# Mutations at the interface of a minibinder and a DUF2249 protein

The target was a DUF2249 domain-containing protein from Actinomycetota.

Target sequence: MPSDPTTSSLTRVLTRALRGLGEAGYPDDASRLAAAGWVALRRTHPVEARQLNGLLHYLARLPEQTEPATDEPKESTVTTEDKQLDVRAELPARRHELIFATYAGLAPGEAFVLINDHDPKPLYYQFSAEHADAFSWEYLEQGPATWRVRIGHTGEGAPTAEA

Starting minibinder sequence: MDEKIKKTAKKLAKIYKENPEGYDDYIEISSEVAKFLEENGIEVSDKNIQDFILDNWEEIEKLIQ

Structure prediction before any mutation:
């Protein structure tokens, strides 16, 4: 089903409301709700879901009021045994599918290092919405040109990743 | 609808159509909107980019279909 007027209108209202929540100082809360909406819509209403994807990118740039950043930018040991997925040469349209397929192929306890040309923070929220408690996320390098994130499979609480 | 708005909406719709799973297409989308804002003397900011997309989403959506 491409779109219907009610879902389209509700998604626009939701997008504006969550933008407001983020601008009020709660971008983490707004991002989690936006990603939940994106998961709910992306298979059946992919056009509407794109509004929420765009919102995630906007929210990622807003200052966090309720949980300030710490001086501890990473917690994991970078190991050479982790496979690397460099998406910088990939078409933008294929990057998400490749990232999620790579994650789906991990056994519990395994990880890969995503290499990207921009902050993949919106992707963190999308993982949180689809794979709650089943993934780990550790920034290894934070730009400005190269971003490296270790994405691991913890094996807990994950929904089935298919379809 | 301003002719420049319609032209920009067509460019955005093309990007969306060429990227059906579209999770990283926001970079291209925001760049096109930024060009529109600059051309019309509007401050280029994340907020103004989002305003353009939200205010014109019905036209963009129709062009994607």
């Amino acid at each position: 089903m491409p779109s219907d007027p009610t879902t389209s209108s509700l998604t626009r209202v939701l997008t504006r409301a969550l933008r407001g929540l983020g601008e009020a100082g709660y971008p983490d809360d707004a991002s989690r709700l936006a990603a939940a909406g994106w998961v709910a819509l992306r298979r059946t209403h992919p056009v509407e879901a794109r509004q929420l994807n765009g919102l995630l990118h906007y929210l990622a740039r807003l200052p966090e009021q309720t949980e300030p950043a710490t001086d501890e930018p990473k917690e994991s040991t970078v190991t050479t045994e982790d496979k690397q997925l460099d998406v910088r040469a990939e078409l933008p349209a294929r990057r998400h599918e490749l990232i999620f397929a790579t994650y789906a192929g991990l056994a519990p306890g395994e990880a890969f290092v995503l290499i990207n040309d921009h902050d993949p923070k919106p992707l963190y929220y999308q993982f949180s919405a689809e794979h709650a408690d089943a993934f780990s996320w550790e920034y290894l390098e934070q730009g400005p040109a190269t971003w490296r994130v270790r994405i691991g499979h913890t094996g807990e609480g994950a929904p089935t990743a298919e379809a | 609808m301003d002719e420049k708005i319609k032209k920009t909406a067509k460019k955005l719709a093309k990007i969306y159509k060429e990227n059906p799973e579209g999770y990283d297409d926001y970079i291209e989308i925001s760049s096109e909107v930024a060009k529109f804002l600059e051309e019309n003397g509007i401050e280029v900011s994340d907020k103004n980019i989002q305003d353009f997309i939200l205010d014109n989403w019905e036209e963009i959506e129709k062009l994607i279909q």

All structures and binding outcomes described here were computed predictions, and none was tested by experiment.

## The third helix and the loop after the first helix

The starting design served as the template for the mutation of tryptophan 57 to threonine, which weakened the modelled interaction. From the binder's third helix, the tryptophan had rested against target Arg12, Val47 and Gln51, whereas threonine reached only Gln51. The small side chain probably could not replace the broad indole surface, although binder Asp24 also lost its salt bridge to target Arg95.

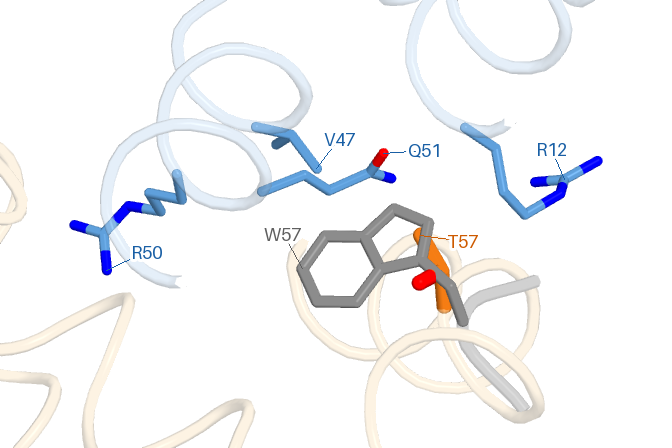
Tryptophan 57 to threonine, with the old side chain in gray, the new in orange, and target Arg12, Val47, Arg50 and Gln51 in blue. The close-ups each come from a single predicted structure, whose polar contacts are dashed; some don't hold up in repeat predictions, and the text doesn't count them.

Changing lysine 17 to tyrosine, tyrosine 23 to threonine, tyrosine 26 to asparagine and glutamine 65 to valine gave a weaker predicted interaction. Binder Thr23 gained a hydrogen bond to target His96 but lost the backbone hydrogen bond to His57, and binder Asn26 no longer covered target Gly54. Positions 17 and 65 had been marginal, so the missing rings were the likelier cause.

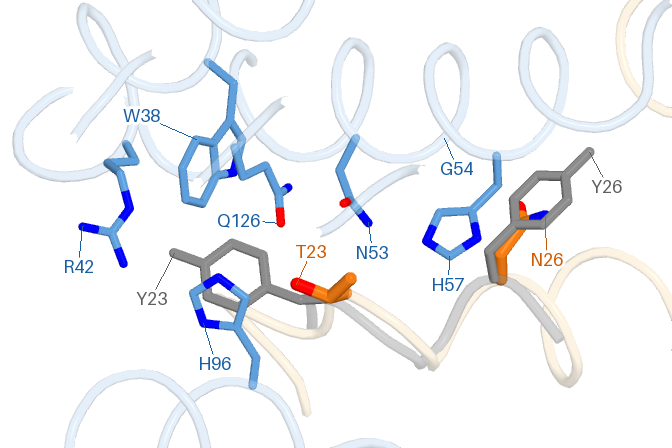
Tyrosine 23 to threonine and tyrosine 26 to asparagine, with target Asn53, Gly54, His57 and His96.

The next mutant combined lysine 17 to glutamate, proline 20 to tryptophan, glycine 22 to asparagine and aspartate 55 to tryptophan, and the modelled interaction became weaker. In the binder's loop, Trp20 met target Pro46 and Val47, while Asn22 met target Pro92 and Ala93. These gains apparently did not offset the losses, which included position 20's backbone hydrogen bond to target Arg50 and position 55's salt bridge to target Arg16.

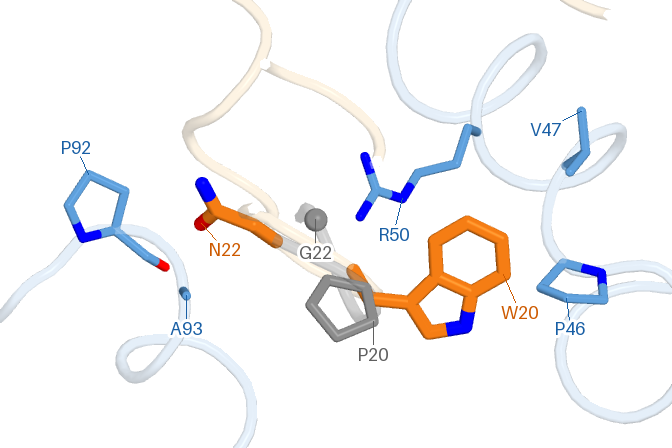
Glycine 22 to asparagine and proline 20 to tryptophan, with target Pro46, Val47, Arg50, Pro92 and Ala93.

Together, tyrosine 16 to tryptophan, tyrosine 23 to valine, tyrosine 26 to asparagine and glutamate 61 to arginine made the modelled interaction far weaker. The template's tyrosines had engaged target Arg50, Asn53, Gly54, His57 and His96, and its Glu61 had hydrogen-bonded to target Ser8. The mutant could not be placed reliably, so its contacts offered no explanation.

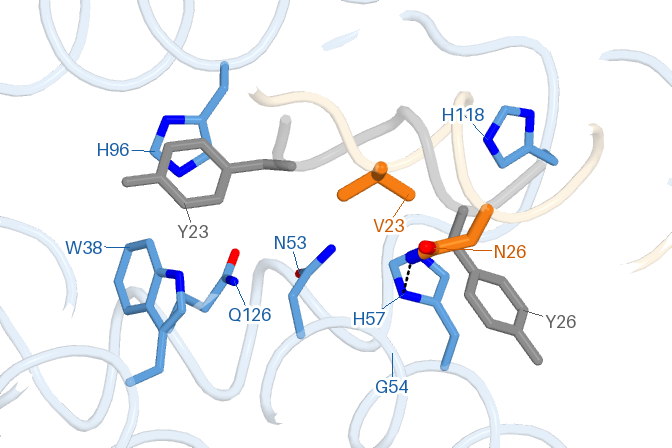
Tyrosine 23 to valine and tyrosine 26 to asparagine, with target Asn53, Gly54, His57 and His96.

Mutating isoleucine 64 to aspartate, near the binder's C terminus, weakened the predicted interaction. Nonpolar contact with target Val47 gave way to a salt bridge with Arg50. Charged groups must shed water to pair, which may have made this a poor exchange.

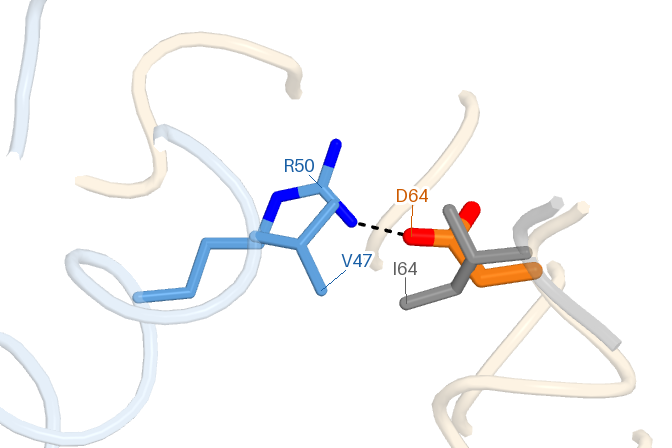
Isoleucine 64 to aspartate, with target Val47 and Arg50.

With proline 20 to isoleucine, tyrosine 23 to methionine, aspartate 55 to glycine and glutamate 61 to glutamine, the modelled interaction was essentially unchanged, and the template was retained. The binder lost backbone hydrogen bonds from its loop and the salt bridge to target Arg16, although Met23 still lay against target His96. Binder Gln61 hydrogen-bonded to target Glu48, replacing a close approach of like charges and perhaps compensating.

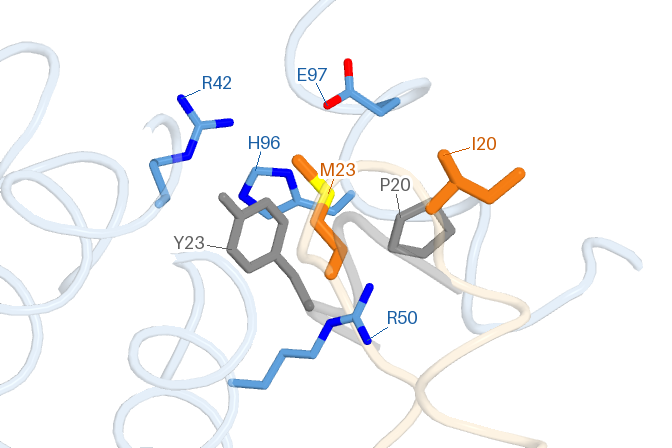
Tyrosine 23 to methionine and proline 20 to isoleucine near target Arg50 and His96, with the old binder superposed on the new pose.

## Around target His57, Tyr58 and His96

A weaker modelled interaction followed the mutation of aspartate 46 to proline in the binder's third helix. Proline stayed against target Tyr58 but lost both the packing and the salt bridge with Arg61, suggesting that this charge pair mattered.

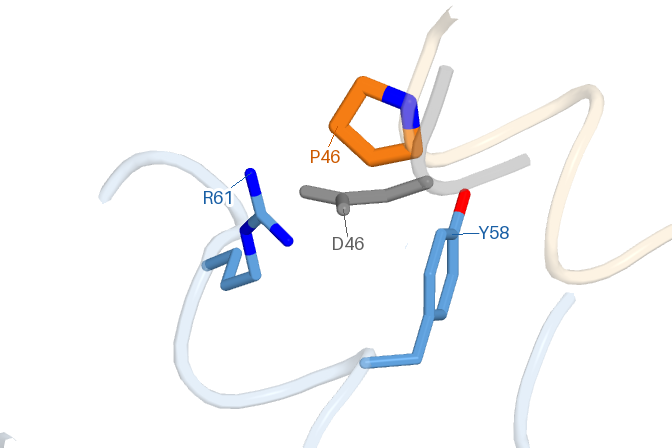
Aspartate 46 to proline, with target Tyr58 and Arg61.

Tyrosine 26 to methionine, in the second helix, left the predicted interaction about as strong as the template's. Methionine covered target Gly54 and His57 as the ring had, so the position appeared to accept a sizeable side chain without requiring an aromatic one.

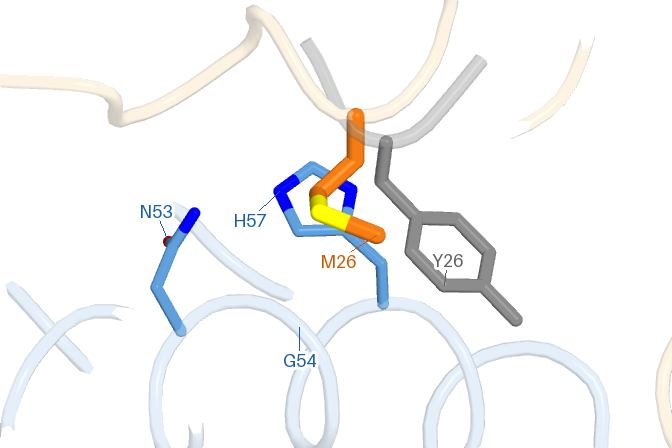
Tyrosine 26 to methionine, with target Asn53, Gly54 and His57.

A mutant carrying tyrosine 23 to asparagine, aspartate 24 to serine, leucine 54 to glutamate and glutamate 61 to aspartate showed little change in the modelled interaction. Binder Glu54 formed salt bridges with target Arg16 and Arg19, and Asn23 traded its position's backbone hydrogen bonds for a hydrogen bond to target His96. Meanwhile, binder Ser24 lacked the links to target Arg95's charge and to His118, and binder Asp61 scarcely reached the target. Gains and losses may have cancelled.

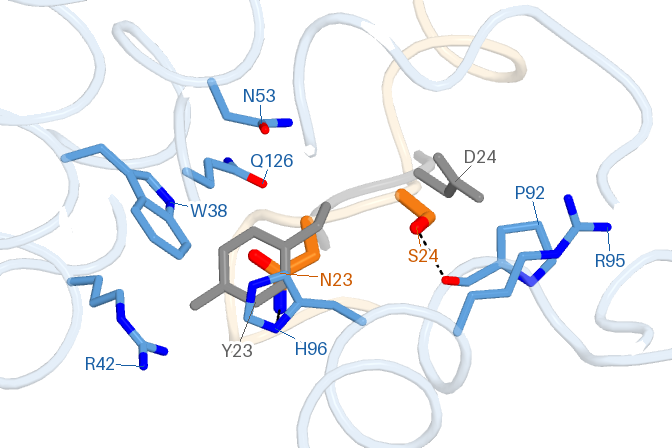
Tyrosine 23 to asparagine and aspartate 24 to serine, with target Asn53, Pro92, Arg95 and His96.

Glutamate 21 to arginine, tyrosine 26 to phenylalanine, lysine 47 to glutamine and glutamate 58 to arginine jointly weakened the predicted interaction. Binder Arg21 paired with target Glu97, Phe26 lay against target His57 and His118, and Gln47 removed a positive charge near target Arg19. At binder position 58, however, a salt bridge with target Arg12 became a meeting of like charges, a plausible cause that was not tested alone.

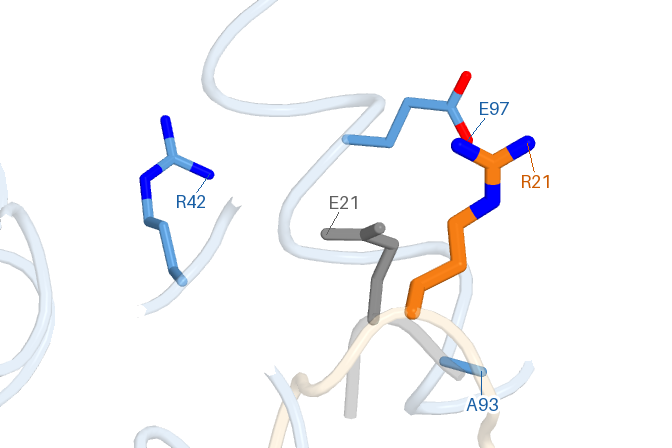
Glutamate 21 to arginine, with target Arg42, Ala93 and Glu97.

## The arginines of the target helices

When glutamate 18 to isoleucine was combined with aspartate 55 to lysine, tryptophan 57 to lysine and glutamate 61 to aspartate, the modelled interaction weakened sharply. No dependable binding arrangement emerged. The lysines replaced residues that had contacted target Arg16 and Arg12, so repulsion and the loss of the indole could both have contributed.

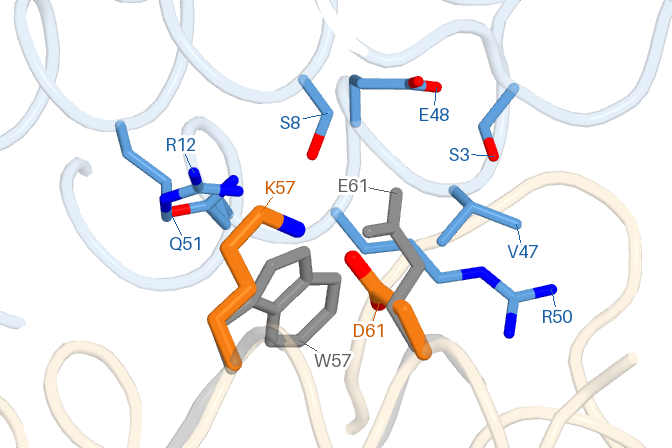
Glutamate 61 to aspartate and tryptophan 57 to lysine near target Ser8, Arg12, Val47 and Gln51, with the mutant superposed on the template's pose.

Changing lysine 17 to leucine made no appreciable difference to the predicted interaction. Both side chains, on the binder's first helix, only grazed target Arg50, consistent with a peripheral position.

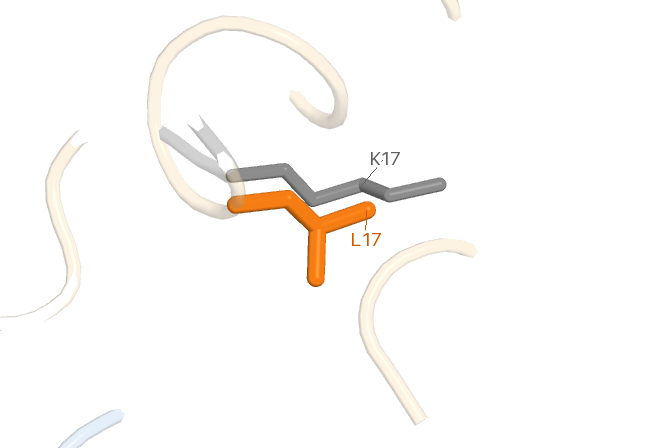
Lysine 17 to leucine, with no target residue near enough to be drawn.

After the mutations tyrosine 23 to glutamate, tyrosine 26 to methionine, aspartate 55 to leucine and glutamate 61 to aspartate, the modelled interaction was weaker. Binder Met26 preserved the local packing, but Glu23 lost the backbone hydrogen bonds to target Asn53 and His57, while binder Leu55 and Asp61 made only glancing contact. Similar losses had been tolerated earlier, though alongside new polar contacts that this mutant lacked.

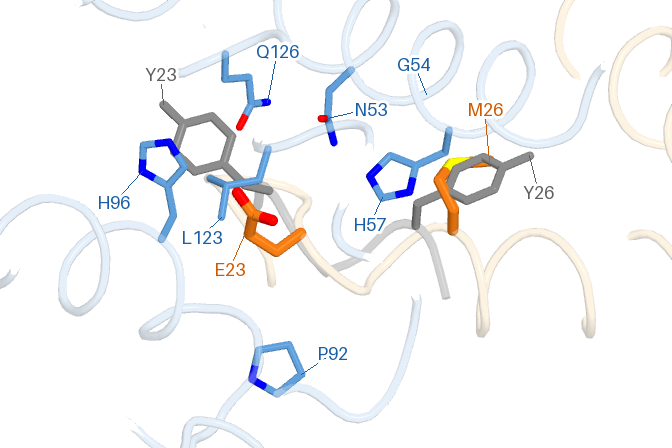
Tyrosine 23 to glutamate and tyrosine 26 to methionine, with target Asn53, Gly54, His57 and His96.

Aspartate 46 to leucine weakened the predicted interaction. Leucine kept contact with target Tyr58 and Arg61 but could not form the salt bridge. Because proline had shared both that loss and the outcome, the negative charge seemed to be the position's important feature.

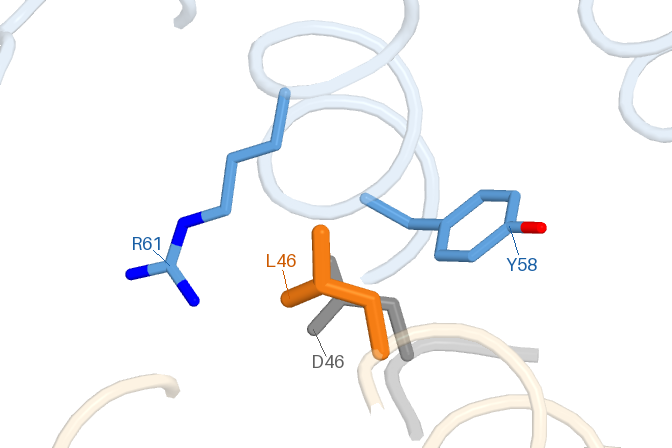
Aspartate 46 to leucine, with target Tyr58 and Arg61.

With proline 20 to glutamate, the modelled interaction held steady. This loop position kept its backbone hydrogen bond to target Arg50, a contact that apparently did not require proline, and the new carboxylate formed no salt bridge.

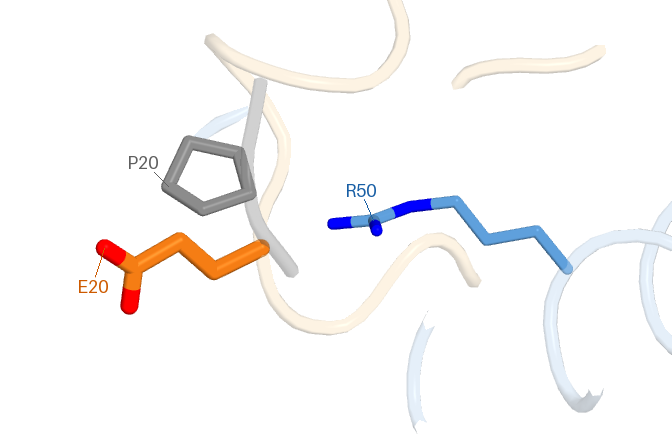
Proline 20 to glutamate, with target Arg50.

Leucine 54 to glutamate made the modelled interaction far stronger, and this mutant became the template. Glutamate retained leucine's packing against target Thr15 and Arg16, extended it to Arg19, and added salt bridges to both arginines and a backbone hydrogen bond to Arg16. Its methylene groups and terminal charge seemed well matched to this basic patch. The same mutation had appeared in an earlier, neutral mutant, where the changes at binder positions 23, 24 and 61 had presumably masked its benefit.

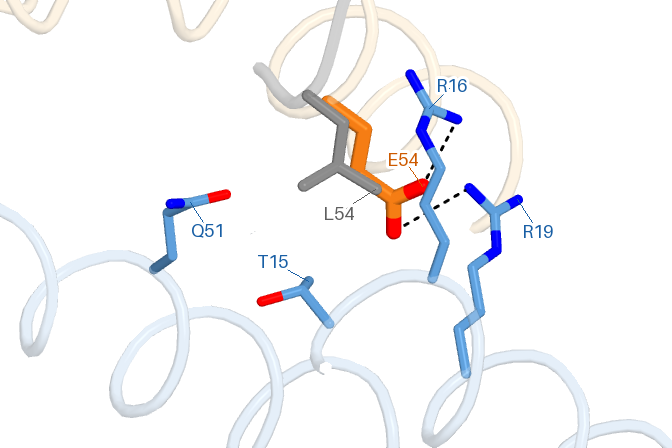
Leucine 54 to glutamate, with target Thr15, Arg16, Arg19 and Gln51.

## The third helix and the start of the second

Adding glutamate 21 to tyrosine, glutamine 50 to tryptophan, aspartate 55 to glutamate and glutamate 61 to glutamine strengthened the predicted interaction, and all four joined Glu54 in the template. Binder Trp50 kept glutamine's contacts with target Arg19 and Tyr58 and spread onto Gly54 and Leu55. Binder Gln61 again replaced the likely repulsion from target Glu48 with a hydrogen bond.

These gains appeared to outweigh the salt bridges that the previous template's Glu21, Asp55 and Glu61 had made with target Arg42, Arg16 and Arg12, respectively. Binder Glu54 also lost some contact with target Thr15 and Arg16. None of the four mutations was made alone, so none could be given the credit.

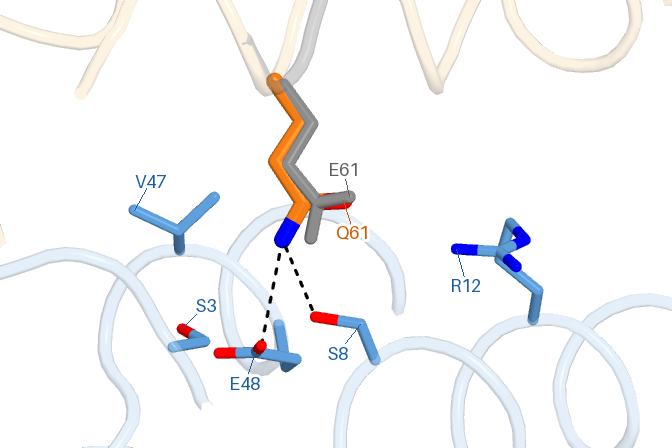
Glutamate 61 to glutamine, with target Ser8, Arg12, Val47 and Glu48.

On this template, tyrosine 23 to threonine, aspartate 25 to tyrosine, tryptophan 50 to phenylalanine and tryptophan 57 to phenylalanine produced a much weaker modelled interaction. Binder Tyr23 had nestled among target His57, Arg95, His96, Ile99, Pro122 and Leu123; threonine kept the backbone hydrogen bonds but lay against only Asn53 and Gln126 of the target. Binder Phe57 lost target Arg12, whereas Phe50 preserved its position's contacts and Tyr25 added one with target Arg50. The smaller side chains at positions 23 and 57 were therefore the likeliest causes.

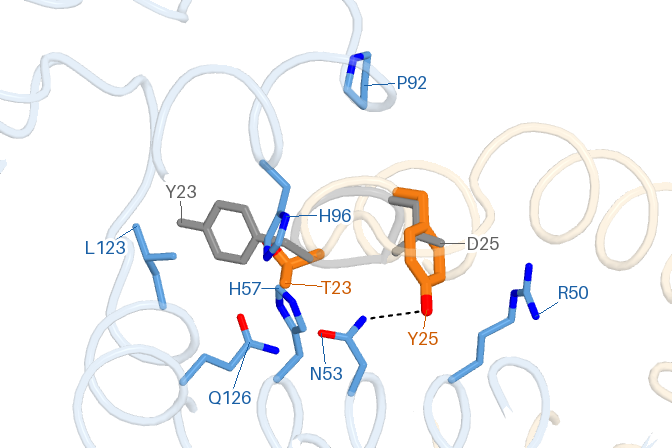
Tyrosine 23 to threonine and aspartate 25 to tyrosine, with target Arg50, Asn53, His57, His96 and Gln126.

Mutating aspartate 24 to asparagine weakened the predicted interaction. The aspartate had lain against target Pro92 and Arg95, forming a salt bridge with Arg95 and a hydrogen bond with His118. Asparagine made only a backbone hydrogen bond to target Asn53, and neighbouring binder Tyr23 lost its own. Since the two side chains are nearly the same size, the charge probably helped to position this segment.

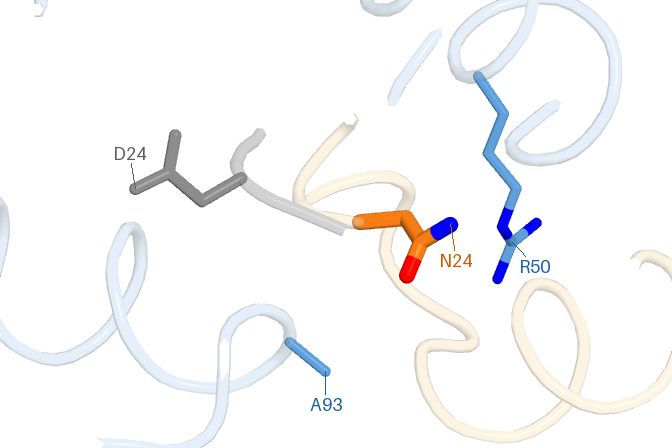
Aspartate 24 to asparagine near target Arg50 and Ala93, with the old binder superposed on the new pose.

## The interface as a whole

The best design carried leucine 54 to glutamate together with glutamate 21 to tyrosine, glutamine 50 to tryptophan, aspartate 55 to glutamate and glutamate 61 to glutamine. Its interface was predicted with confidence, and its modelled interaction was far stronger than that of the starting design.

Final sequence: MDEKIKKTAKKLAKIYKENPYGYDDYIEISSEVAKFLEENGIEVSDKNIWDFIEENWEEIQKLIQ

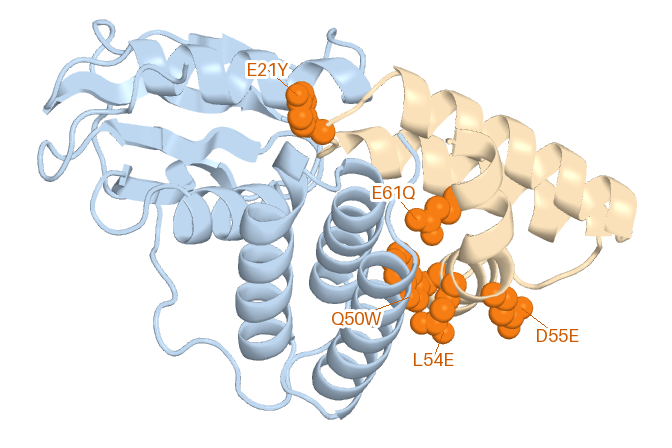
The final complex, with the target in pale blue, the binder in pale orange and the side chains that differ from the start as orange spheres.

The predictions favored a binder that met the target's arginines with well-placed acids. Single mutations supported binder Glu54 beside target Arg16 and Arg19, Asp46 beside target Arg61, and Asp24 beside target Arg95 and His118. Binder Asp51 and Glu58 also formed salt bridges, although their contributions were not isolated. Acids were not useful everywhere: one at position 20 changed little, and the best design had neutral Gln61 facing target Glu48.

The predictions also favored substantial nonpolar surfaces, most clearly binder Trp57 and Ile64 around target Val47. Evidence for binder Trp50 near target Tyr58, and for binder Tyr23 near target His96, came only from combined mutations, some of which tolerated replacing the tyrosine. Position 26 accepted methionine, and position 17 accepted leucine. The changes to avoid, on these predictions, were removing the charge at positions 24 or 46, shrinking Trp57, exchanging Ile64 for aspartate and, less certainly, placing basic side chains opposite target Arg12 and Arg16.